# A nanobody against a bacterial CRM domain protein

The surface covered by this nanobody, on a CRM domain-containing protein from Pseudomonadota, consisted mainly of a loop and a neighbouring helix, with apolar side chains between them and acidic ones around the edge. All structures and changes in binding described here were computed, and none was measured.

Target sequence: MLNLSVSQRLELKGRAHALKPVVIIGNAGLTPAVLDEIERSLKSHDLLKIRVMNDDRELRESMLQEICEVLKAGPVQHIGKMLVVYRPLQTPIAKTPKRPKGKQLTKKQLASRN

Starting nanobody: EVQLLESGGGEVQPGGSLRLSCAASGFTIFYKYMSWYRQAPGKQREWVSTIKLGDRTEYAESVKGRFTISRDNAKNTLYLQMSSLRAEDTAVYYCAKTFLGTKNFGEDAALYWGQGTLVTVKP

The two are predicted to dock like this:
């Protein structure tokens, strides 16, 4: 997982206050589909708020740690049923785009975009 | 990189005992759901036991009272103590990391798998 300094965490907590949750972890738990959704969101947003429907605080704290371990993110905050994670956006360096503009069909048939 | 390495399998007489170990690397097993599964020849892989947060445990009905799941967080190792073994316990046993918060422990609940260790209970 990403290590955050005390000062980084304080700054990120300030930014997180106004965020709305964009991912919900429901009663099925921290499934691969949920992890994939969090990963997709972290590719577009460096700071992410996640709502957890479960009432067990120990379980929510463990989910925060697992998300950060798996996705190489930093744990920022756990208040109530909200988790906040941070991962710096990946800036492409001398790499070609993953896809050209417009639609591109791949062997997977899932890589189409406008 | 995550790895789960099982060991401790072997041959045993009916009524005998074995302890299986699963060494984890690439993550800590503390505060995770960790599980054992098994696959007998010609059968689907079935859930055996899960250890949850606070070391709360669950067992398949077929192994209750005979098997004990545990972990040693300092060694990052999961255990399955098997006793009163029967011929129907013959299987390849797999260690797995299962999703936090799952309530159904079918094999689709596992995020990572080990390679398995064979337990043979002689007839």
């Amino acid at each position: 997982m990403l290590n955050l300094s005390v000062s980084q965490r304080l700054e990120l907590k300030g930014r997180a206050h106004a965020l709305k949750p964009v991912v919900i972890i429901g009663n099925a738990g921290l499934t691969p589909a949920v992890l994939d959704e969090i990963e997709r969101s972290l590719k577009s947003h460096d700071l992410l708020k996640i709502r957890v429907m479960n009432d067990d605080r120990e379980l929510r704290e463990s989910m925060l740690q697992e998300i950060c371990e798996v996705l190489k993110a930093g744990p920022v905050q756990h208040i109530g049923k909200m988790l906040v994670v941070y991962r710096p956006l990946q800036t492409p360096i001398a790499k070609t785009p993953k896809r050209p503009k417009g639609k591109q069909l791949t062997k997977k048939q899932l890589a189409s975009r406008n | 990189e995550v790895q789960l390495l099982e060991s401790g399998g072997g041959e045993v007489q009916p009524g005998g005992s074995l302890r299986l170990s699963c060494a984890a690397s690439g993550f800590t097993i503390f505060y995770k759901y960790m599980s054992w599964y098994r696959q007998a020849p010609g059968k689907q892989r079935e859930w055996v036991s899960t250890i949850k947060l606070g070391d709360r445990t669950e067992y398949a009905e077929s192994v209750k009272g005979r098997f004990t799941i545990s972990r040693d967080n300092a060694k990052n190792t999961l255990y399955l103590q098997m006793s009163s073994l029967r011929a129907e316990d013959t299987a390849v046993y797999y260690c797995a990391k299962t999703f936090l918060g799952t309530k159904n422990f079918g094999e689709d609940a596992a995020l990572y798998w080990g390679q398995g260790t064979l337990v043979t209970v002689k007839p």

Residues are numbered sequentially along each chain, without an antibody numbering scheme. The target loop ran from Asn27 to Thr31 and led into a helix bearing Pro32 and Leu35. The neighbouring target helix displayed Glu58, Leu59, Ser62, Met63, Glu66 and Glu69, with Asp56 just before it.

All replacements were in the binder. Each mutant was made from the best design so far and compared with it, and its replacements were carried forward only if it came out ahead.

## CDR3 between the loop and the helix

The first mutant was L100Y+G101L. Leu100 had lain against target Leu59, Ser62, Met63 and Glu66 and shared a backbone hydrogen bond with target Leu30, while Gly101 only grazed the loop and helix. Predicted binding was essentially unchanged. Tyr100 kept the leucine's contacts and Leu101 met target Thr31, but the binder shifted and lost, among other contacts, the salt bridge from its Arg56 to target Asp56. Gains and losses may have cancelled.

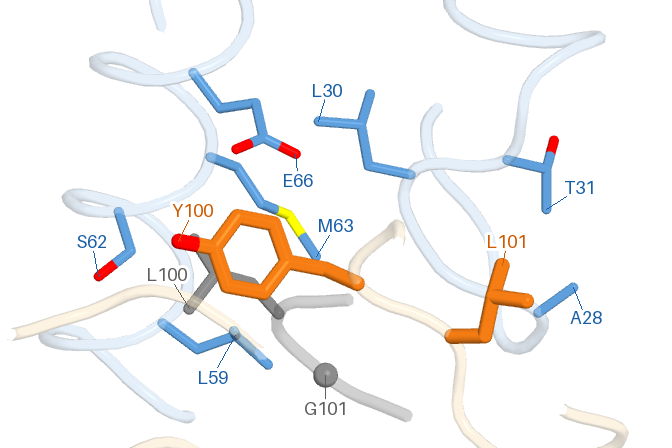
L100Y+G101L near target Leu30, Thr31, Leu59 and Met63, with old side chains in gray, new ones in orange and target residues in blue. Only one of the repeated predictions is pictured each time, with dashes for its possible hydrogen bonds; a bond that most other predictions lack is treated as absent in the text.

F99E replaced a CDR3 ring that rested on target Leu30, Thr31 and Pro32. The mutant came out far behind in the prediction and could not be placed reliably on the target. A carboxylate is costly to remove from water, and this uncharged patch probably offered little in return.

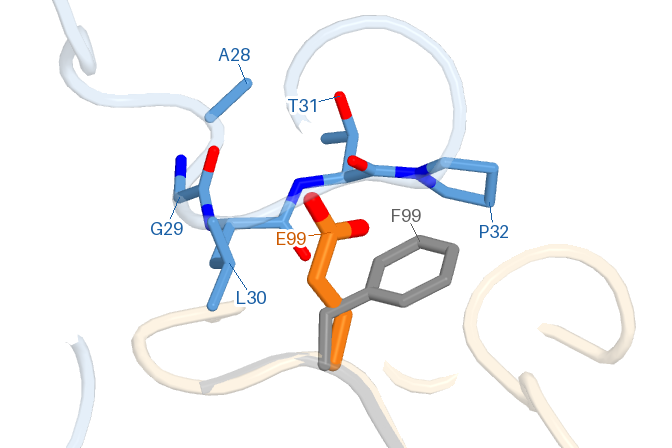
F99E, laid onto the earlier design's pose, beside target Leu30, Thr31 and Pro32.

In K97L+Y112F, Lys97 had formed a salt bridge with target Glu66, whereas Tyr112 had no lasting contact. The pair performed about equally to its parent in silico. Neither new residue engaged the target, but binder Lys32 switched its salt bridge from target Glu69 to Glu66, and binder Lys103 gained a backbone hydrogen bond with target Asn27. These adjustments may have covered the loss.

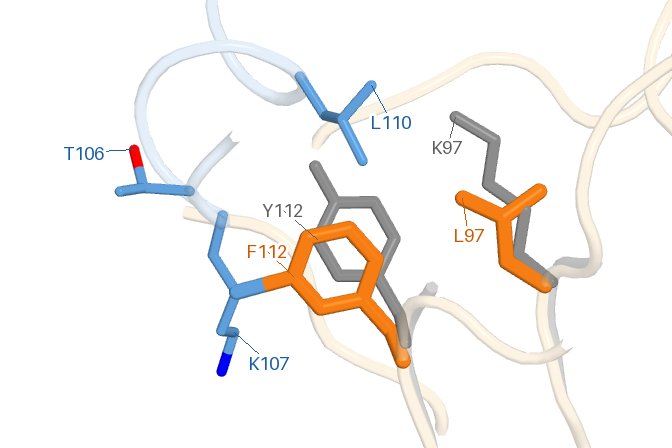
K97L+Y112F, with the old binder laid onto the new pose and target Thr106, Lys107 and Leu110 drawn.

## The apolar contacts of CDR2 and CDR3

L53Q+G101A altered the CDR2 leucine that touched target Glu58, Leu59 and Ser62, together with the lightly engaged Gly101. Predicted binding was reduced, and no dependable pose emerged. A polar amide may have suited target Leu59 poorly, or the added methyl group may have crowded CDR3; the two effects could not be separated.

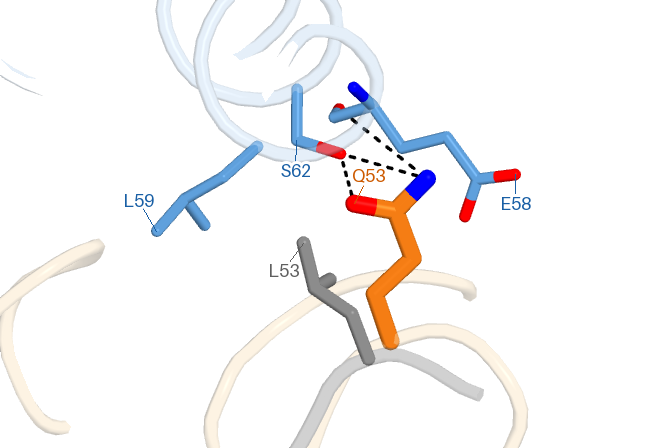
L53Q beside target Glu58, Leu59 and Ser62.

F99W enlarged the ring lying on target Leu30, Thr31 and Pro32. This mutant outperformed the starting design in silico and became the best design so far. Trp99 retained those contacts and added a hydrogen bond to the backbone of target Ala28. Binder Leu111 also reached target Pro32, although the backbone of binder Tyr31 lost its bond to target Ser62. The indole probably helped by combining a broad apolar face with a hydrogen bond donor, which phenylalanine lacks.

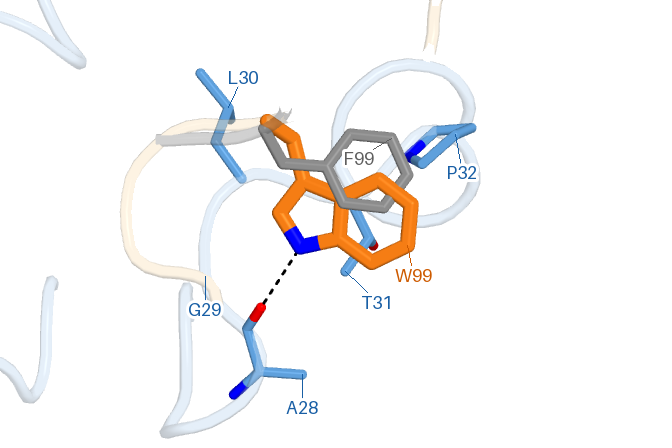
F99W alongside target residues Ala28 to Pro32.

L53I+L100K changed two leucines that both touched target Leu59 and Ser62. Predicted binding fell sharply, leaving the position of the binder uncertain. Isoleucine preserves apolar character, so the likelier cause was a lysine charge next to target Leu59 and Met63, though this pair alone could not establish that.

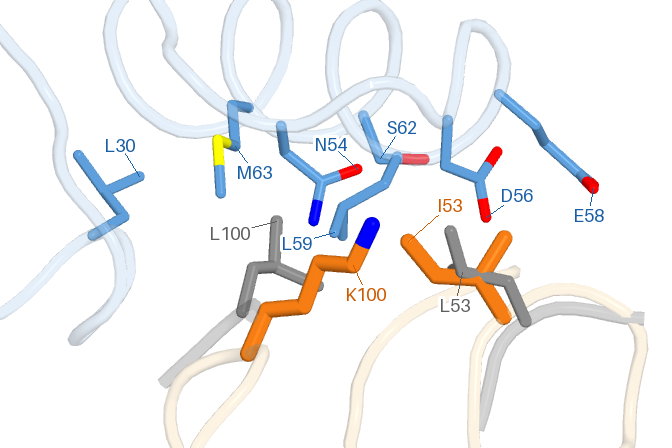
L53I+L100K, laid onto the earlier design's pose, near target Leu30, Glu58, Leu59 and Met63.

Y31P+L53F combined a replacement in CDR1, where Tyr31 now only brushed target Glu58 and Ser62, with another at Leu53, which sat against the same part of the helix. The mutant underperformed by a wide margin in silico, and its contacts could not be assigned. Proline might have distorted CDR1, or the phenyl ring might have been too large for the leucine's place.

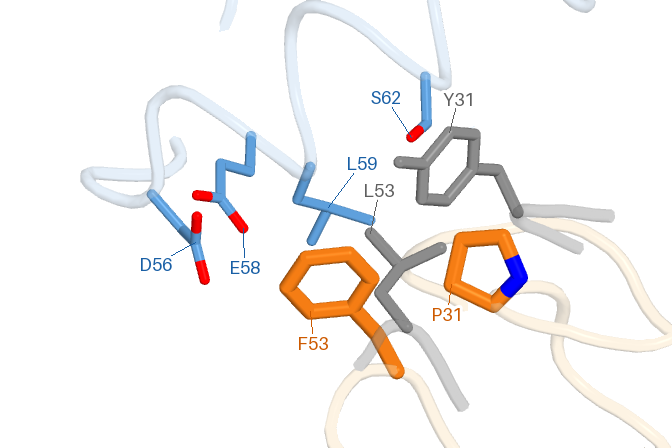
Y31P+L53F near target Asp56, Glu58, Leu59 and Ser62.

In L100Y+L111M, the outgoing leucines had contacted the target helix around Met63 and target Pro32, respectively. The pair was expected to reduce affinity greatly and gave no trustworthy pose. Tyr100 had been tolerated beside Phe99 and Leu101, so the cause could have been Met111 or a poor fit of tyrosine between Trp99 and Gly101.

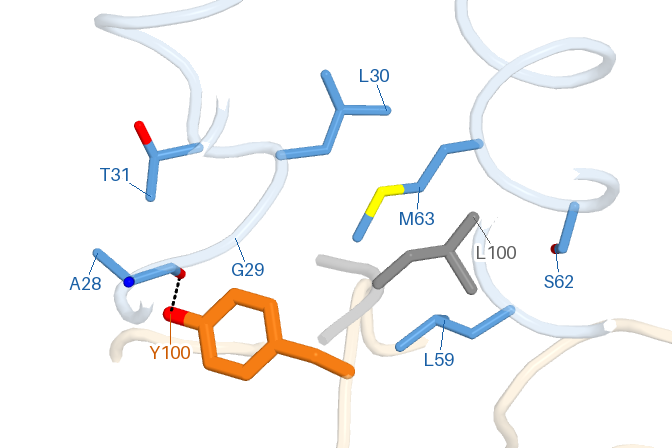
L100Y among target Leu30, Leu59, Ser62 and Met63.

## The acidic edge and the target loop

G54R+W99A added a side chain in CDR2 and trimmed one in CDR3. Gly54 had scarcely reached target Glu58, while Trp99 covered target Leu30 to Pro32 and bonded to target Ala28. The mutant came out far ahead in the prediction, and both replacements were carried forward.

Arg54 formed salt bridges with target Asp56 and Glu58, and Ala99 still touched target Leu30 and Thr31. Binder Thr102 now bonded to the backbone of target Ala28, binder Lys103 paired backbones with target Asn27, and binder Lys32 formed a salt bridge with target Glu66. Arginine plausibly complemented the acidic edge while alanine let CDR3 settle along the loop, but neither replacement was tested alone.

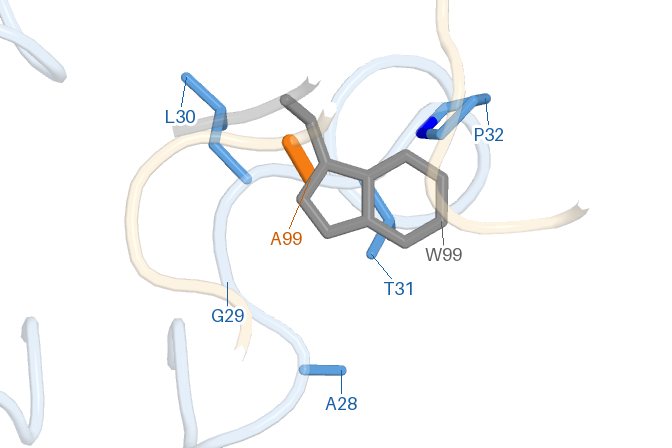
W99A beside target residues Ala28 to Pro32.

T102P replaced the threonine bonded to the backbone of target Ala28. Predicted binding was greatly reduced. Pro102 touched that alanine without a hydrogen bond, and the bond between binder Lys103 and target Asn27 also disappeared. Proline has neither a hydroxyl nor a backbone NH, and its rigid ring probably disturbed the alignment of the two loops.

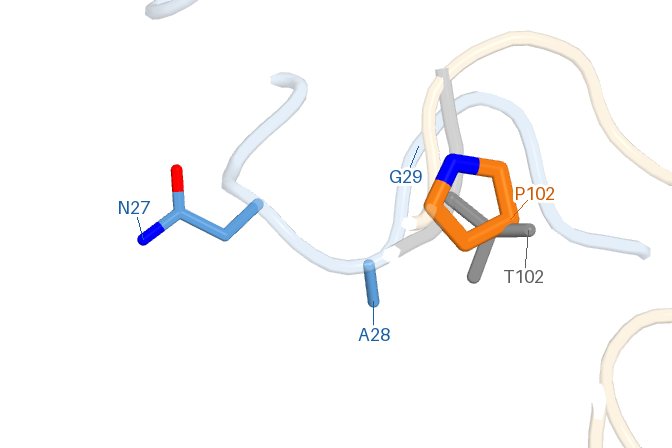
T102P next to target Asn27, Ala28 and Gly29.

## The centre of the interface and its flanks

L100N+D108L exchanged the leucine lying on target Leu59 and Met63, and an aspartate at the fringe of target Pro32. It fell far behind the best design so far in the prediction. Asn100 kept the backbone bond to target Leu30 and made hydrogen bonds to target Ser62 and Glu66, but the leucine's packing was gone, as was the salt bridge from binder Lys32 to target Glu66. The new polar bonds apparently could not repay the loss of buried apolar surface.

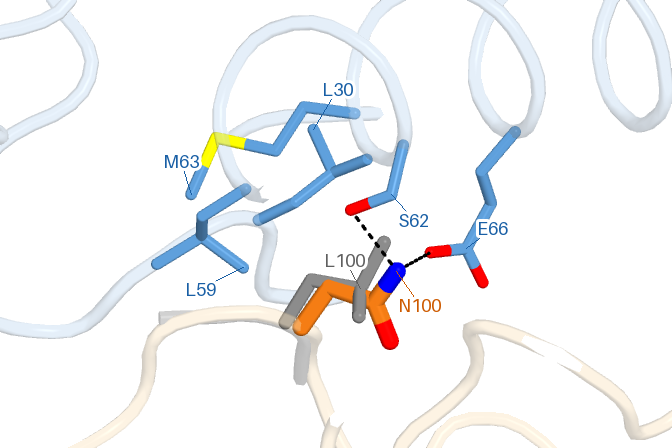
L100N among target Leu30, Leu59, Ser62, Met63 and Glu66.

D108S changed only that aspartate, with its glancing contact to target Pro32. Predicted binding stayed about the same. Serine was just as marginal to the interface, which suggested that the charge here mattered little and that Asn100 had been the larger problem in the preceding mutant.

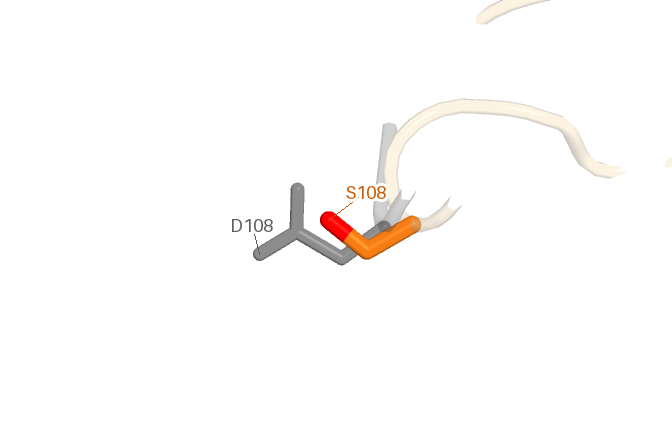
D108S, with no target residue close enough to be drawn.

In Y33I+A99Q, Tyr33 of CDR1 had leaned on target Leu59, and Ala99 on target Leu30 and Thr31. The mutant underperformed heavily in silico, with no well-defined arrangement on the target. Isoleucine may have failed to replace the ring's contact, or glutamine may have been too polar for a site that had accepted phenylalanine, tryptophan and alanine.

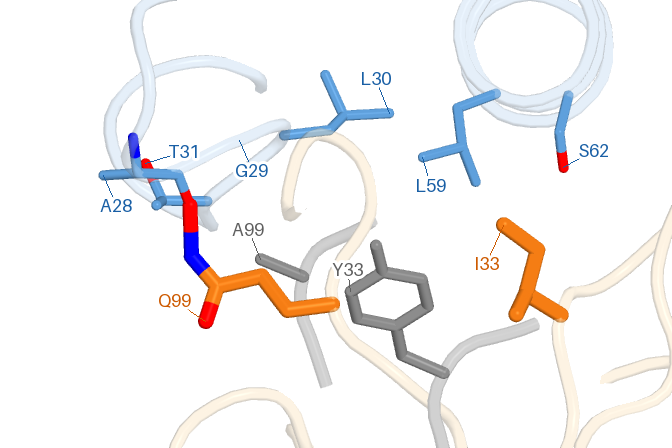
Y33I+A99Q near target Leu30, Thr31, Leu59 and Ser62.

Y33R+L100E put charges in place of two residues that both contacted target Leu59. A large reduction in affinity was expected. Arg33 made no lasting contact, and Glu100 lay close to the like charge of target Glu66. The links from binder Lys32 to target Glu66 and from binder Lys103 to target Asn27 were lost too. Repulsion and poorer apolar cover probably both contributed.

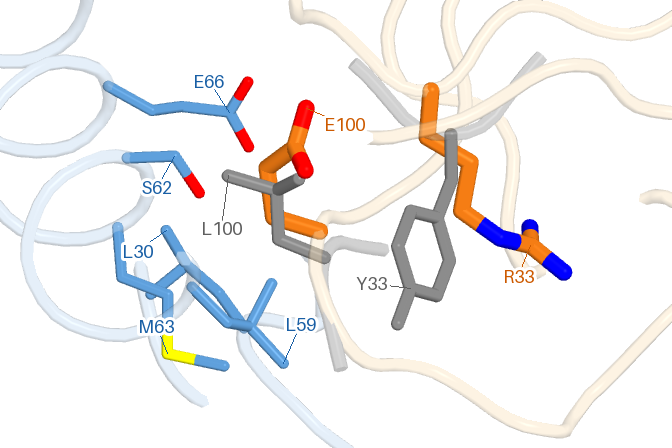
Y33R+L100E near target Leu59, Met63 and Glu66.

T102Y substituted a larger hydroxyl-bearing residue for the threonine bonded to target Ala28. This mutant came out far behind in the prediction. Tyr102 lay against target Thr31 instead, binder Ala99 lost contact with target Leu30, and the bond from binder Lys103 to target Asn27 broke. As with proline, a packing contact seemed a poor substitute for hydrogen bonds to the loop.

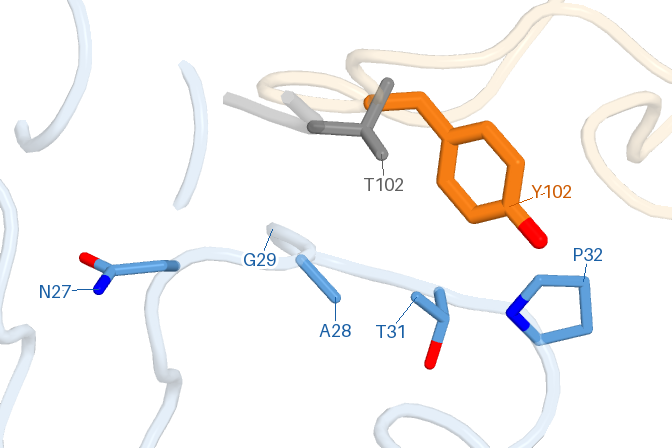
T102Y beside target Asn27, Ala28, Thr31 and Pro32.

## Along the helix and around the rim

Y31F+L53I made two conservative replacements. In the best design so far, Tyr31 touched target Ser62 and Gln65 and bonded to target Glu69, while Leu53 rested on target Glu58 and Leu59. The prediction was about level. Ile53 preserved the leucine's contacts, whereas Phe31 only skimmed the helix, and binder Lys32 touched target Glu66 without a salt bridge. The tyrosine's contacts therefore appeared dispensable.

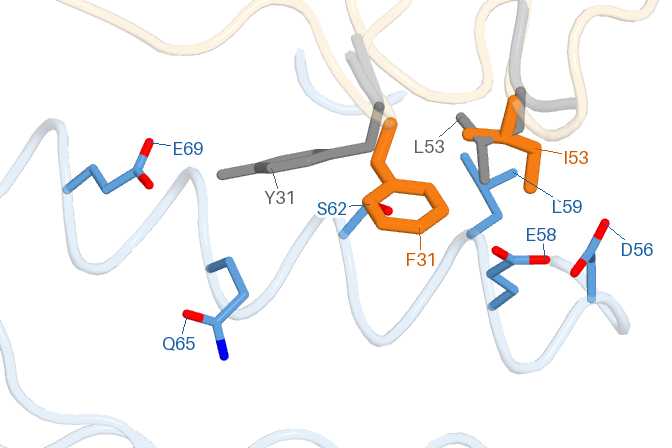
Y31F+L53I near target Glu58, Leu59, Ser62, Gln65 and Glu69.

Y31N+A110V replaced the same tyrosine and an alanine that hardly reached target Pro32. Predicted binding was improved, making this the best design so far. Asn31 and Val110 made only faint contact with the target, and binder Lys32 again traded its salt bridge for packing against target Glu66. The preceding mutant had shown much the same changes without a gain, so the contacts did not explain the improvement.

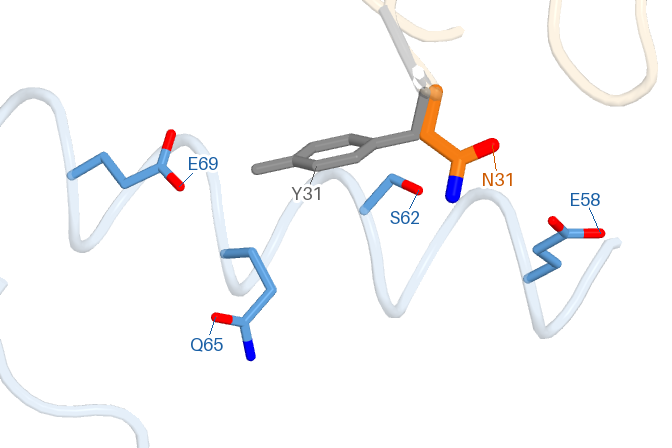
Y31N beside target Glu58, Ser62, Gln65 and Glu69.

L100V+V110I shortened the leucine that spanned target Leu59, Ser62, Met63 and Glu66, and lengthened the valine at the margin of target Pro32. It strongly underperformed in silico. Val100 kept most of the leucine's partners and gained a backbone bond to target Glu66, but no longer touched target Ser62, and binder Lys103 came away from target Asn27. Since Ile110 remained peripheral, the likelier explanation was that the shorter, beta-branched valine had repositioned CDR3.

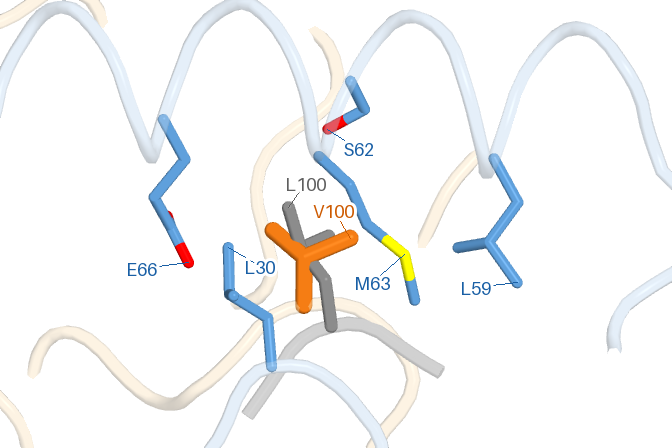
L100V among target Leu30, Leu59, Ser62, Met63 and Glu66.

R54Y replaced the arginine that formed salt bridges with target Asp56 and Glu58. Predicted binding was about unchanged, so arginine stayed. Tyr54 made a hydrogen bond to target Asp56 and, like arginine, lay against target Glu58. A long side chain able to donate a hydrogen bond seemed sufficient here, even without a positive charge.

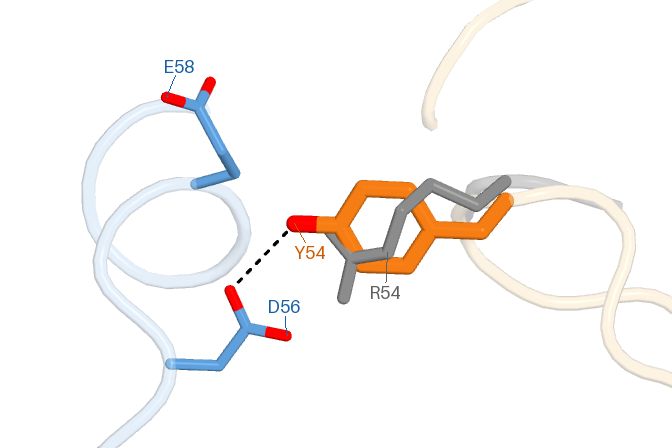
R54Y beside target Asp56 and Glu58.

## The interface as a whole

The best design overall carried Y31N+G54R+F99A+A110V relative to the start. It came out far ahead of the starting nanobody in the prediction, and its interface was modelled with confidence.

Final sequence: EVQLLESGGGEVQPGGSLRLSCAASGFTIFNKYMSWYRQAPGKQREWVSTIKLRDRTEYAESVKGRFTISRDNAKNTLYLQMSSLRAEDTAVYYCAKTALGTKNFGEDAVLYWGQGTLVTVKP

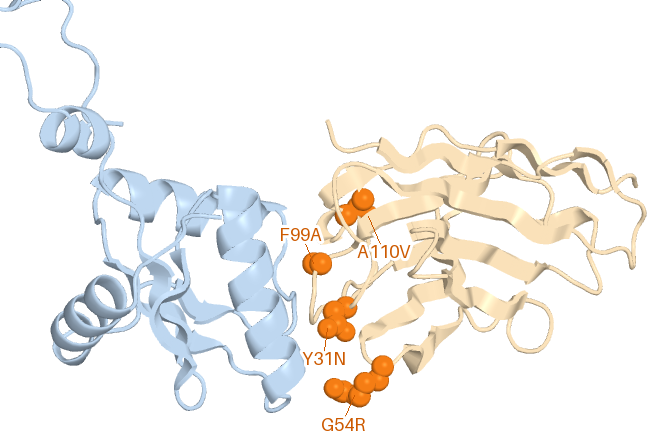
The final complex, with the target in pale blue, the binder in pale orange and side chains that differ from the start as orange spheres.

The predictions favored a binder with an apolar centre: Leu100 against target Leu59 and Met63, with its backbone bonded to target Leu30, supported by Tyr33 and by leucine or isoleucine at position 53. Along the target loop, they favored an apolar residue at binder position 99, threonine at 102 to bond with target Ala28, and the backbone of Lys103 paired with target Asn27. At the acidic edge, arginine or tyrosine at binder position 54 engaged target Asp56 and Glu58. Binder Lys32 and Lys97 met target Glu66, and binder Leu111 covered target Pro32. Binder positions 31 and 108 allowed more latitude.

The clearest things to avoid, each shown by a single replacement, were glutamate at binder position 99 and proline or tyrosine at 102. Lysine, glutamate, asparagine and valine at 100, and loss of the ring at 33, were also disfavored, although only in paired replacements. Overall, the predictions favored keeping charged side chains at the acidic rim, the centre apolar and the hydrogen bonds to the target loop intact.